# Editing an antibody against a bacterial nucleoside phosphorylase

The target is a bacterial pyrimidine/purine nucleoside phosphorylase: MDFTNATIIKKANVYFDGKVSSRTVVLPSGERKTLGFMMPGEYVFGTDAPELMELLAGQAEVRLKEEDPPKTYREGDTFSVPGKSSYSIRAITCLDYCCSYL

The starting antibody Fv, numbered sequentially along each chain: VH: EVQLVQSGAEVKKPGSSVKVSCKASGYEFLQYHIHWVRQAPGQGLEWIGYIDAFDGEAKYAQKFQGRVTLTSDKSTSTAYMELSSLRSEDTAVYYCARSQPKPSPFDVWGQGTTVTVSS VL: DIQMTQSPSSLSASVGDRVTITCRASEHVGLLLSWYQQKPGKVPKLLIYNAKFLKEGVPSRFSGSGSGTDFTLTISSLQPEDVATYYCQHYYGGKATFGQGTRLEIK

Computed backbone of the complex, before any changes:
């Protein structure tokens, strides 16, 4: 699935010493998304707006709350993160993903 | 090289306002938030608020709601903080600092701007 | 707004000592907490982010732990250059708040 007529901000967002990177894409509606890549590893991200994570390639384990057992997601899966929250993610493989800000 | 460069020191009378600038360089201004933090003499760090450079939306600490206005200018990569109805207890060093749009710590700080409020 | 309370407000320790500074949030902040070092006349410097991760270039004697509401910064073996004021800061829920600071001195 492709984005059409989108603005792509050329400089990457870089996290965790380069182990996670993404680029911001702005749709004609003004909607902001990021297309990102994660090396294998463990990461914690915070949220302000609610997010929808779509895995385009790879496999990960995600905890929306630290006390929860991890849940496995793979290519084609999505998961939602509440706003004003956080989640942890273990990239089992390299991950290719799209993050939508709701 | 990523930098935040702030405007010079200000001396103001009580009841007036001050506008401090923070010019960003070396990175894509639209992809980061600019936060403002102050530090009164001998005191700790106090968060004022932030502006999202992308859409101009700002959030404020409850203490400053109504007295502070945060703005930015995309064309000059500059953020501004305006504090009104100044009192002597507003005397402080005012810092700008950047963060990622996702909640994150402040990785780059401006050099600080001293604002002195005196009669 | 979430309040951050540091303990102690100040302390003195000898070179080589293990130093522990705590930070308590009035509400849950998950792992979204950082620690800063500020030396006199300088801007704050980020040491630890997401509660436990060392910022690149920060000496390994610094470490962080905790989650939710209770957090700790530890210096395993205090060095003379560690004289500073230390601040915790949360960035949960789209806002940020600093603790009141802990002044660390060498005996």
């Amino acid at each position: 699935m492709d984005f059409t007529n989108a603005t792509i901000i050329k400089k990457a967002n870089v996290y965790f010493d380069g182990k996670v990177s993404s680029r911001t894409v702005v749709l004609p509606s003004g909607e902001r998304k990021t297309l990102g890549f994660m090396m294998p590893g463990e990461y914690v991200f915070g949220t302000d707006a609610p997010e929808l994570m779509e895995l385009l390639a790879g496999q990960a384990e995600v905890r929306l709350k630290e006390e929860d057992p991890p849940k496995t997601y793979r290519e084609g899966d999505t998961f939602s993160v509440p706003g004003k929250s956080s989640y942890s993610i273990r990239a089992i493989t390299c991950l290719d993903y799209c993050c939508s800000y709701l | 090289e990523v930098q935040l460069v702030q405007s010079g020191a200000e001396v103001k009378k009580p009841g007036s306002s001050v506008k401090v600038s923070c010019k960003a360089s070396g990175y894509e201004f639209l992809q980061y938030h600019i936060h403002w933090v102050r530090q009164a003499p001998g005191q700790g760090l106090e968060w004022i608020g932030y502006i999202d450079a992308f859409d101009g939306e700002a959030k404020y600490a409850q203490k400053f709601q109504g007295r502070v206005t945060l703005t930015s200018d995309k064309s000059t990569s500059t953020a501004y903080m305006e504090l009104s109805s100044l009192r002597s207890e507003d005397t402080a060093v005012y810092y700008c600092a950047r963060s990622q749009p996702k909640p994150s710590p402040f990785d780059v700080w401006g050099q600080g701007t001293t604002v002195t409020v005196s009669s | 707004d979430i309040q951050m309370t540091q303990s102690p407000s100040s302390l003195s320790a000898s070179v080589g000592d293990r130093v522990t500074i705590t930070c308590r949030a009035s509400e849950h902040v998950g792992l979204l907490l950082s620690w800063y070092q500020q030396k006199p006349g300088k801007v704050p410097k980020l040491l630890i982010y997401n509660a436990k991760f060392l910022k690149e270039g920060v000496p390994s004697r610094f470490s962080g732990s905790g989650s939710g509401t209770d957090f700790t910064l530890t210096i395993s073996s205090l060095q003379p250059e560690d004289v500073a004021t230390y601040y915790c800061q949360h960035y949960y829920g789209g806002k940020a708040t600093f603790g009141q600071g802990t002044r660390l001195e060498i005996k």

Every structure and outcome here comes from a model's prediction, and none was measured in a lab.

Variant 1. Under heavy Y50R, the predicted affinity stays about where it is. Heavy Tyr50, in CDR-H2, makes a hydrogen bond to target Asp48, and arginine turns that into a salt bridge. Elsewhere, light Tyr92 stops resting against target Lys84. A charge pair sounds like an upgrade, but heavy Lys59 already pairs with Asp48, so more positive charge from this loop may add little. The starting sequence remains the working design.

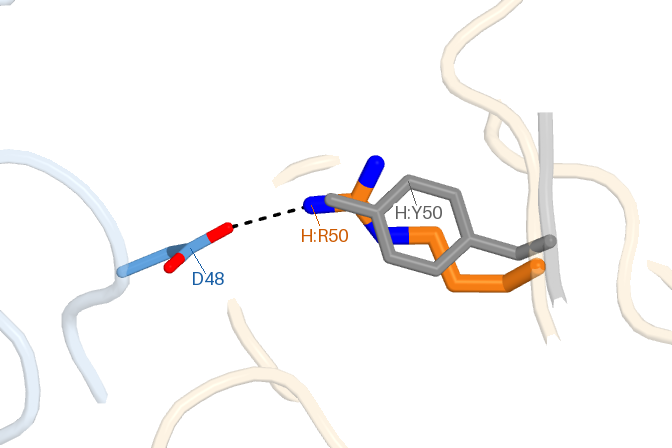
Heavy Y50R beside target Asp48, with the old side chain in gray, the new one in orange and the target in blue. Throughout, dashed lines are the polar contacts of just the one model drawn; the text follows the consensus of the predictions, so the two can differ.

Variant 2. The binder is changed by light Y49F, with no net effect on predicted binding. This framework residue lies against target Phe16, and phenylalanine keeps the contact while shedding the hydroxyl. Light Phe53 also reaches Phe16, light Glu56 comes up against target Asp17, and light Tyr92 leaves target Ser85. The hydroxyl has no hydrogen bond to the target at this stage, which may be why it is not missed. The edit is not kept.

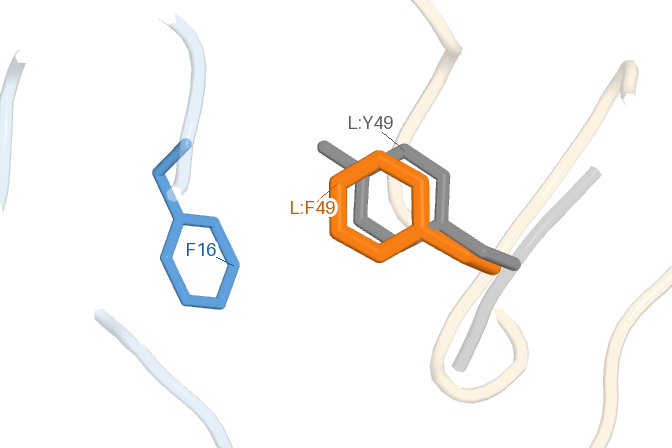
Light Y49F next to target Phe16.

Variant 3. The light L31M variant is predicted to bind about as tightly as the working design. Light Leu31, in CDR-L1, touches target Val44 and Glu66, while methionine touches only Val44. Light Tyr92 also loses its packing and hydrogen bond with target Lys84. Either greasy side chain seems adequate beside Val44, and the lost contacts appear to matter little. Leucine stays.

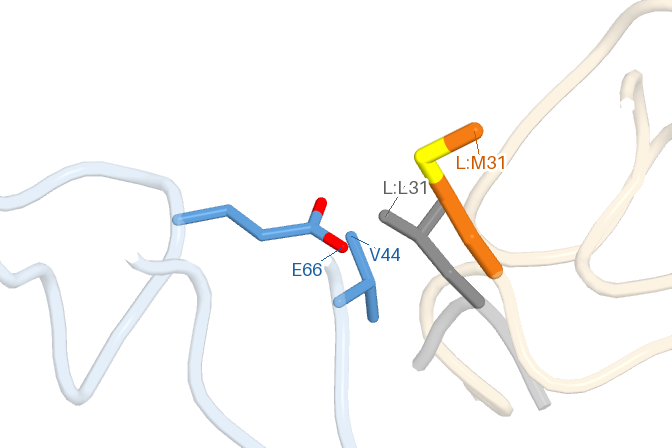
Light L31M with target Val44 and Glu66.

Variant 4. With heavy E28I, the computed affinity hardly moves. Heavy Glu28, in CDR-H1, leans on target Ile9, and isoleucine extends that contact to target Lys11. Light Tyr92 again lets go of target Lys84. A hydrophobic residue looks like a natural neighbour for Ile9, but the carbon stretch of glutamate may already do the job. The working design is unchanged.

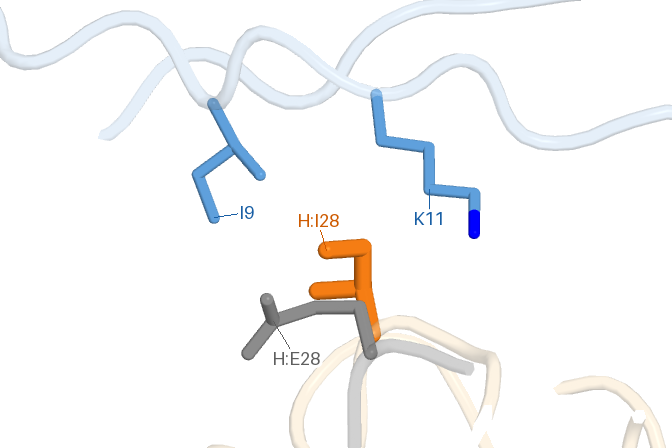
Heavy E28I alongside target Ile9 and Lys11.

Variant 5. The edit is heavy S99R, and what follows is a large gain in predicted binding. Heavy Ser99, in CDR-H3, has no lasting contact with the target, whereas arginine reaches target Asp48 and forms a salt bridge, taking over from heavy Lys59. Farther along the loop, heavy Pro101 settles against target Asn13 and heavy Lys102 gains a backbone hydrogen bond to target Tyr15. Light Tyr49 now bonds to the backbone of target Asp17. In exchange, light Leu32 leaves target Ser86 and light Asn50 loses its bond to the backbone of target Val44. Arginine at heavy position 50 also paired with Asp48 and gained nothing, so placement seems to be the key: a salt bridge from here may seat the whole CDR-H3 loop. This variant becomes the working design.

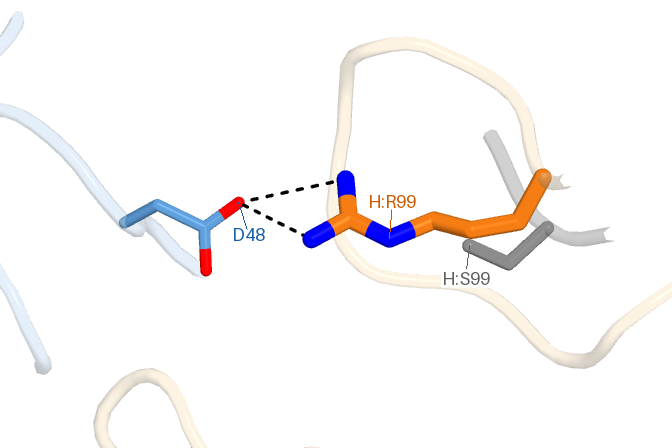
Heavy S99R and target Asp48.

Variant 6. The complex with heavy Q31L is predicted to be less tight than that of the working design. Heavy Gln31, in CDR-H1, lies against target Ile9 and makes hydrogen bonds to target Asn13 and the backbone of target Lys11. Leucine touches Ile9 and target Thr24, but its side chain can neither donate nor accept a hydrogen bond. The bonds from heavy Tyr50 to target Asp48 and from light Tyr49 to the target Asp17 backbone also disappear. Extra hydrophobic contact is apparently poor payment for the amide, and glutamine stays.

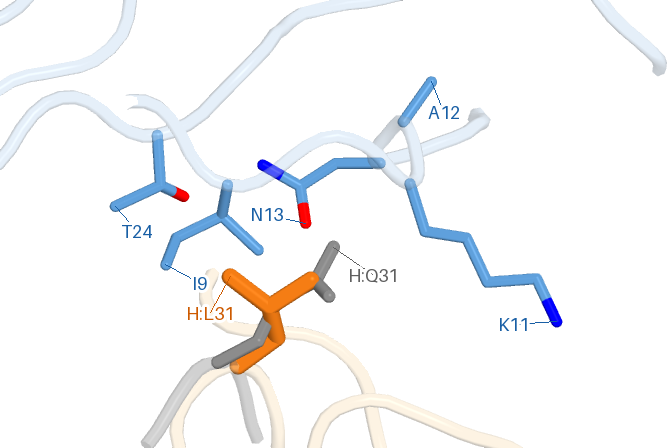
Heavy Q31L among target Ile9, Lys11, Asn13 and Thr24.

Variant 7. Under heavy K102G, the predicted affinity drops steeply. Heavy Lys102, in CDR-H3, lays its long side chain against target Tyr15 and Phe45 and ends in a salt bridge with target Glu51, while its backbone bonds to Tyr15. With glycine, the model cannot place the antibody reliably, so there are no new contacts to compare. Lysine probably serves as an anchor, offering carbon to the aromatic rings and charge to the acid. Glycine supplies neither and may also loosen the loop, so the edit is dropped.

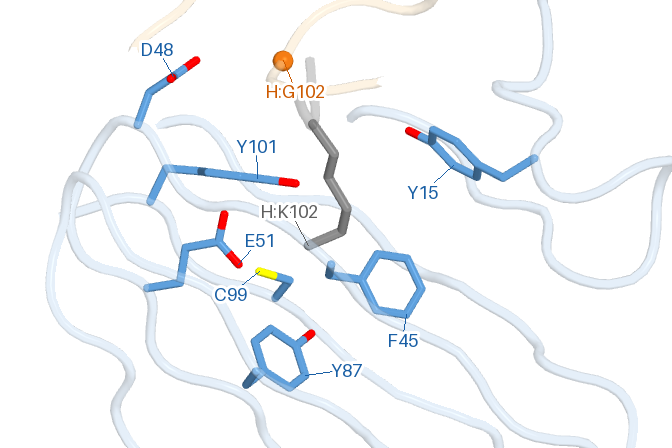
Heavy K102G with target Tyr15, Phe45, Glu51 and nearby residues.

Variant 8. The binder takes heavy P101R, and predicted binding is badly impaired. Heavy Pro101 rests on target Asn13, but arginine ends up against target Arg32, putting like charges together. The antibody shifts on the target. Heavy Asp52 loses its salt bridge to Arg32, and hydrogen bonds break between heavy Gln31 and Asn13 and between heavy Tyr50 and target Asp48. New contacts, including a bond from heavy Lys102 to the target Gly46 backbone, do not make up for it. Repulsion is a likely cause, perhaps along with the loss of proline's stiffness. Proline stays.

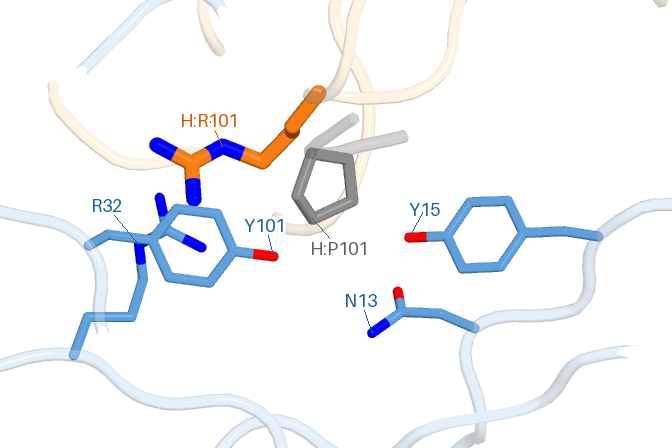
Heavy P101R near target Asn13, Tyr15, Arg32 and Tyr101.

Variant 9. The heavy R99Q variant is expected to bind far less tightly than the working design. Heavy Arg99 forms the salt bridge to target Asp48, and with glutamine in its place the predicted arrangement of the complex becomes uncertain. Glutamine is polar, but it is shorter and uncharged. Since serine also does much worse than arginine here, the position seems to need reach and positive charge. Arginine is retained.

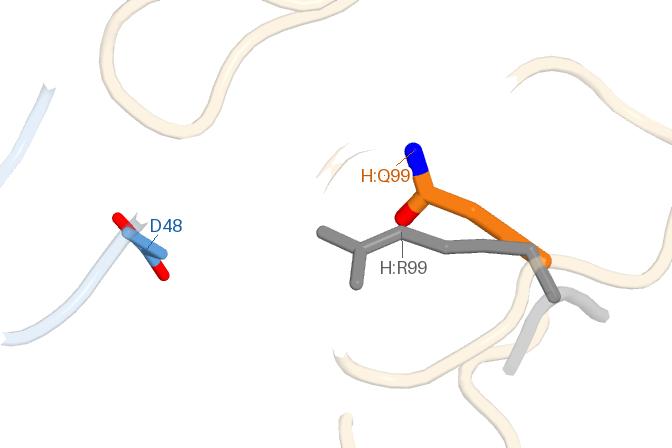
Heavy R99Q beside target Asp48.

Variant 10. With light Y49L, the modelled affinity falls a long way. Light Tyr49 now both touches target Phe16 and bonds to the backbone of target Asp17, and leucine keeps only the Phe16 contact. Heavy Tyr50 loses its bond to target Asp48, although heavy Gly26 and light Asn50 regain bonds to target Lys11 and Val44, respectively. Phenylalanine was tolerated here, which suggests that the aromatic ring matters. That was before the Asp17 bond formed, however, so the hydroxyl may now count too. The working design keeps tyrosine.

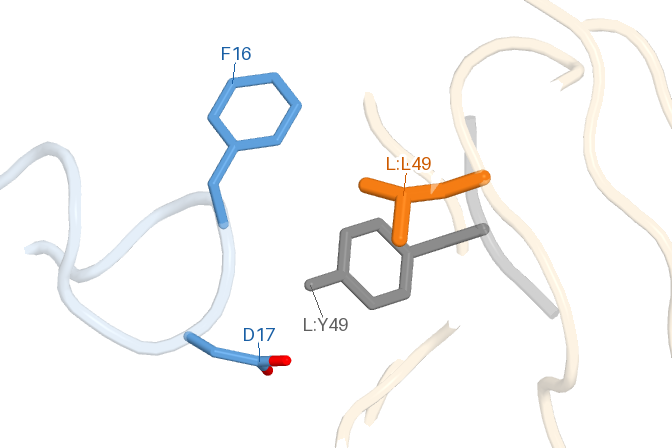
Light Y49L with target Phe16 and Asp17.

Variant 11. The change is light G93I, and the predicted result is a severe loss of binding. Light Gly93, in CDR-L3, only grazes target Lys84. Isoleucine makes fuller contact with that lysine, while heavy Tyr50 loses its hydrogen bond to target Asp48. These small changes do not readily explain so large a drop. A branched side chain may crowd the spot, or the loop may need a backbone shape that glycine adopts more easily. Glycine stays.

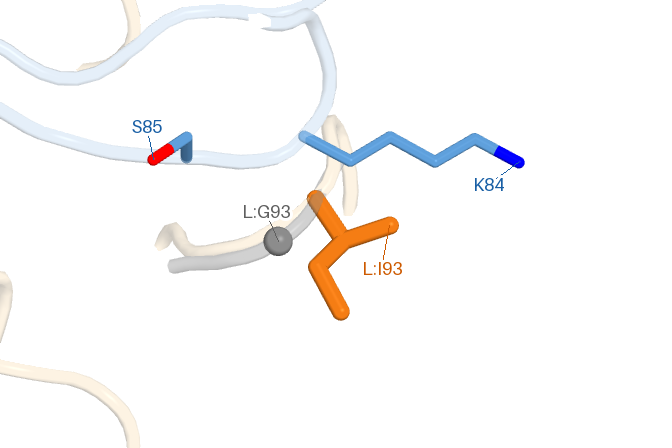
Light G93I next to target Lys84 and Ser85.

Variant 12. The heavy H33F variant is predicted to bind more tightly than the working design. Heavy His33, in CDR-H1, just brushes target Arg32 and Asp48, and phenylalanine does the same. No contact is gained or lost elsewhere, so the contacts leave the improvement unexplained. One possibility is that a slightly larger, nonpolar ring supports the neighbouring binder loops better. The edit joins heavy S99R in the working design.

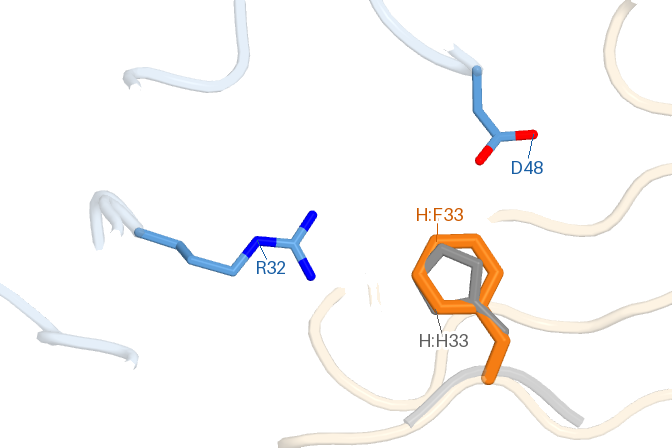
Heavy H33F near target Arg32 and Asp48.

Variant 13. Under heavy Q31L, now with heavy Phe33 nearby, the predicted affinity moves sharply downward. Leucine touches target Ile9, Lys11 and Thr24, but gives up glutamine's hydrogen bonds to target Asn13 and the Lys11 backbone. Heavy Gln100 also slips off Asn13, and light Tyr49 trades its bond to the backbone of target Asp17 for one to the side chain. As before, added packing does not seem to replace the polar contacts, and the edit is set aside.

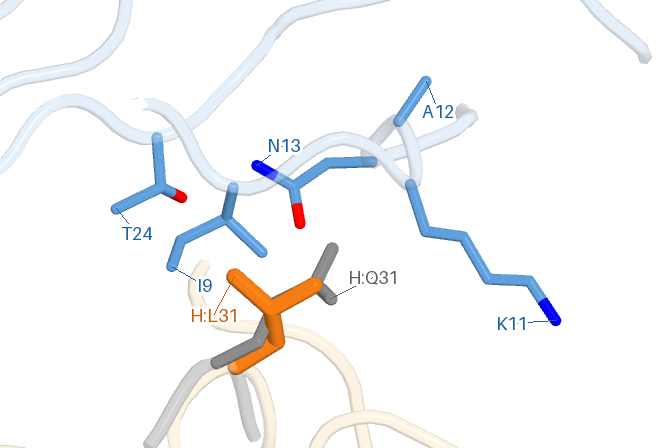
Heavy Q31L with target Ile9, Lys11, Ala12, Asn13 and Thr24.

Variant 14. The binder is changed by heavy Q100L, and predicted binding is enhanced. Heavy Gln100, in CDR-H3, lies against target Asn13 and Tyr15 and bonds to the backbone of target Val14. Leucine keeps the packing and gives up the bond. Hydrogen bonds appear elsewhere: heavy Gln31 to the target Ala12 backbone, heavy Lys102 to target Tyr87, and light Asn50 to the target Val44 backbone. Leucine may suit the Tyr15 ring better and let its neighbours settle. The same substitution hurts at heavy position 31, so the worth of an amide seems to depend on its surroundings. The working design now carries heavy H33F/S99R/Q100L.

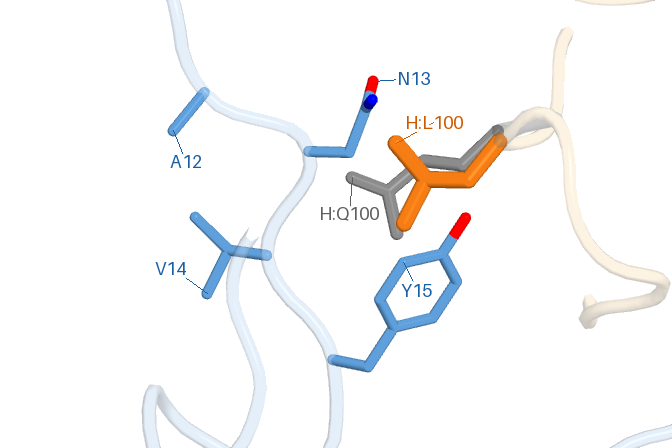
Heavy Q100L beside target Ala12, Asn13, Val14 and Tyr15.

Variant 15. With heavy P101R on this updated loop, the complex is predicted to be far weaker than that of the working design. Arginine again gives up proline's contact with target Asn13 and sits close to target Arg32. Heavy Leu100 loses Asn13 as well, heavy Tyr50 loses its bond to target Asp48, and heavy Gln31 exchanges its bond to the target Ala12 backbone for one to target Thr24. The like-charge pairing recurs in both backgrounds, which supports repulsion as part of the cause. The edit is not kept.

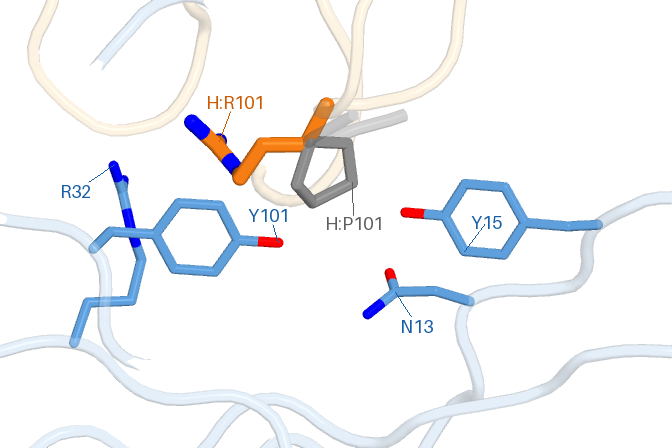
Heavy P101R with target Asn13, Tyr15 and Arg32.

Variant 16. Under heavy F54W, the computed affinity declines steeply. Heavy Phe54, in CDR-H2, rests against target Val26 and Arg32. Tryptophan touches the same residues and nothing changes elsewhere, so the contacts offer no explanation. The larger double ring may simply fit this patch less well. Phenylalanine remains.

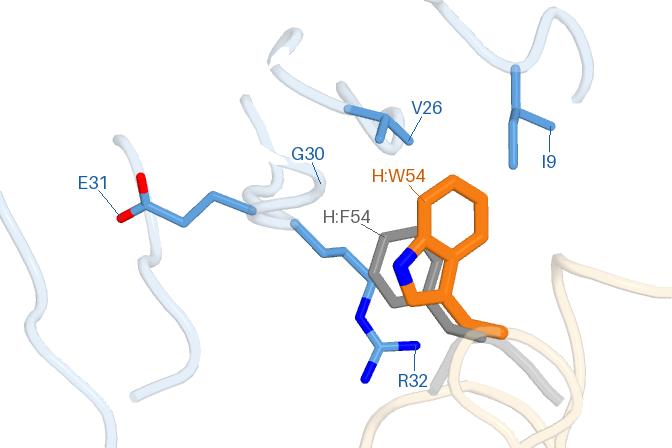
Heavy F54W against target Val26 and Arg32, with Ile9, Gly30 and Glu31 nearby.

Variant 17. The binder receives heavy Q31L in the presence of heavy Leu100, and what follows is a large loss of predicted binding. Glutamine by now bonds to target Asn13 and to the backbones of target Lys11 and Ala12. Leucine offers only packing against target Ile9 and Thr24. With no other contacts changing, this is the clearest sign that the amide's own hydrogen bonds matter. Glutamine is kept.

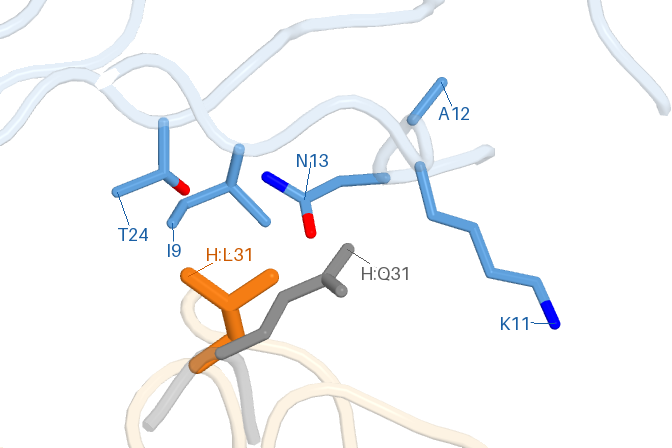
Heavy Q31L surrounded by target Ile9, Lys11, Ala12, Asn13 and Thr24.

The best design overall is variant 14, with heavy H33F/S99R/Q100L and the original light chain. It is predicted to bind far better than the starting antibody, and the model is confident in its interface.

Its sequence is: VH: EVQLVQSGAEVKKPGSSVKVSCKASGYEFLQYFIHWVRQAPGQGLEWIGYIDAFDGEAKYAQKFQGRVTLTSDKSTSTAYMELSSLRSEDTAVYYCARRLPKPSPFDVWGQGTTVTVSS VL: DIQMTQSPSSLSASVGDRVTITCRASEHVGLLLSWYQQKPGKVPKLLIYNAKFLKEGVPSRFSGSGSGTDFTLTISSLQPEDVATYYCQHYYGGKATFGQGTRLEIK

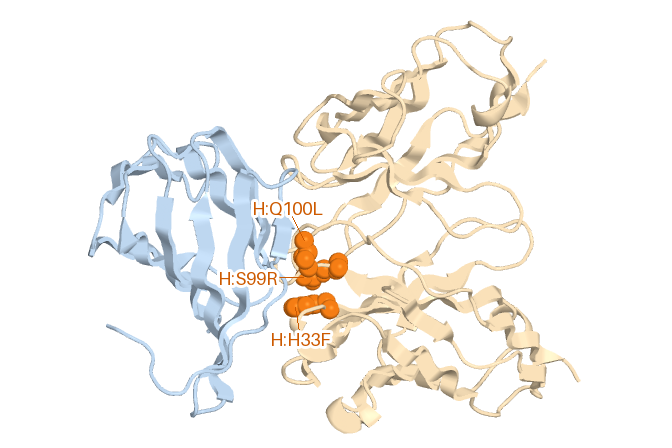
The final complex, with the target in pale blue, the binder in pale orange and the side chains that differ from the start as orange spheres.

The predictions favor a binder built around CDR-H3. Heavy position 99 wants a long, positive side chain that reaches target Asp48, and heavy position 102 suits a lysine that runs past target Tyr15 and Phe45 to Glu51. Between them, the model prefers a hydrophobic leucine at heavy 100, against target Asn13 and Tyr15, and the original proline at heavy 101.

Around that loop, the predictions favor a glutamine at heavy 31 to bond with target Lys11, Ala12 and Asn13, and an aromatic residue at light 49 against target Phe16, with tyrosine also reaching the Asp17 backbone. Phenylalanine is preferred at heavy 33, for reasons that remain unclear, and at heavy 54, beside target Val26 and Arg32. Heavy 28, heavy 50 and light 31 each tolerated a substitution in the starting design without a predicted gain.

The changes to avoid, by these predictions, are a positive charge at heavy 101 near target Arg32, removal of the charged side chains at heavy 99 or 102, and leucine in place of heavy Gln31 or light Tyr49. Added bulk at heavy 54 or light 93 is also disfavored, even when the larger residue keeps or extends its contact with the target.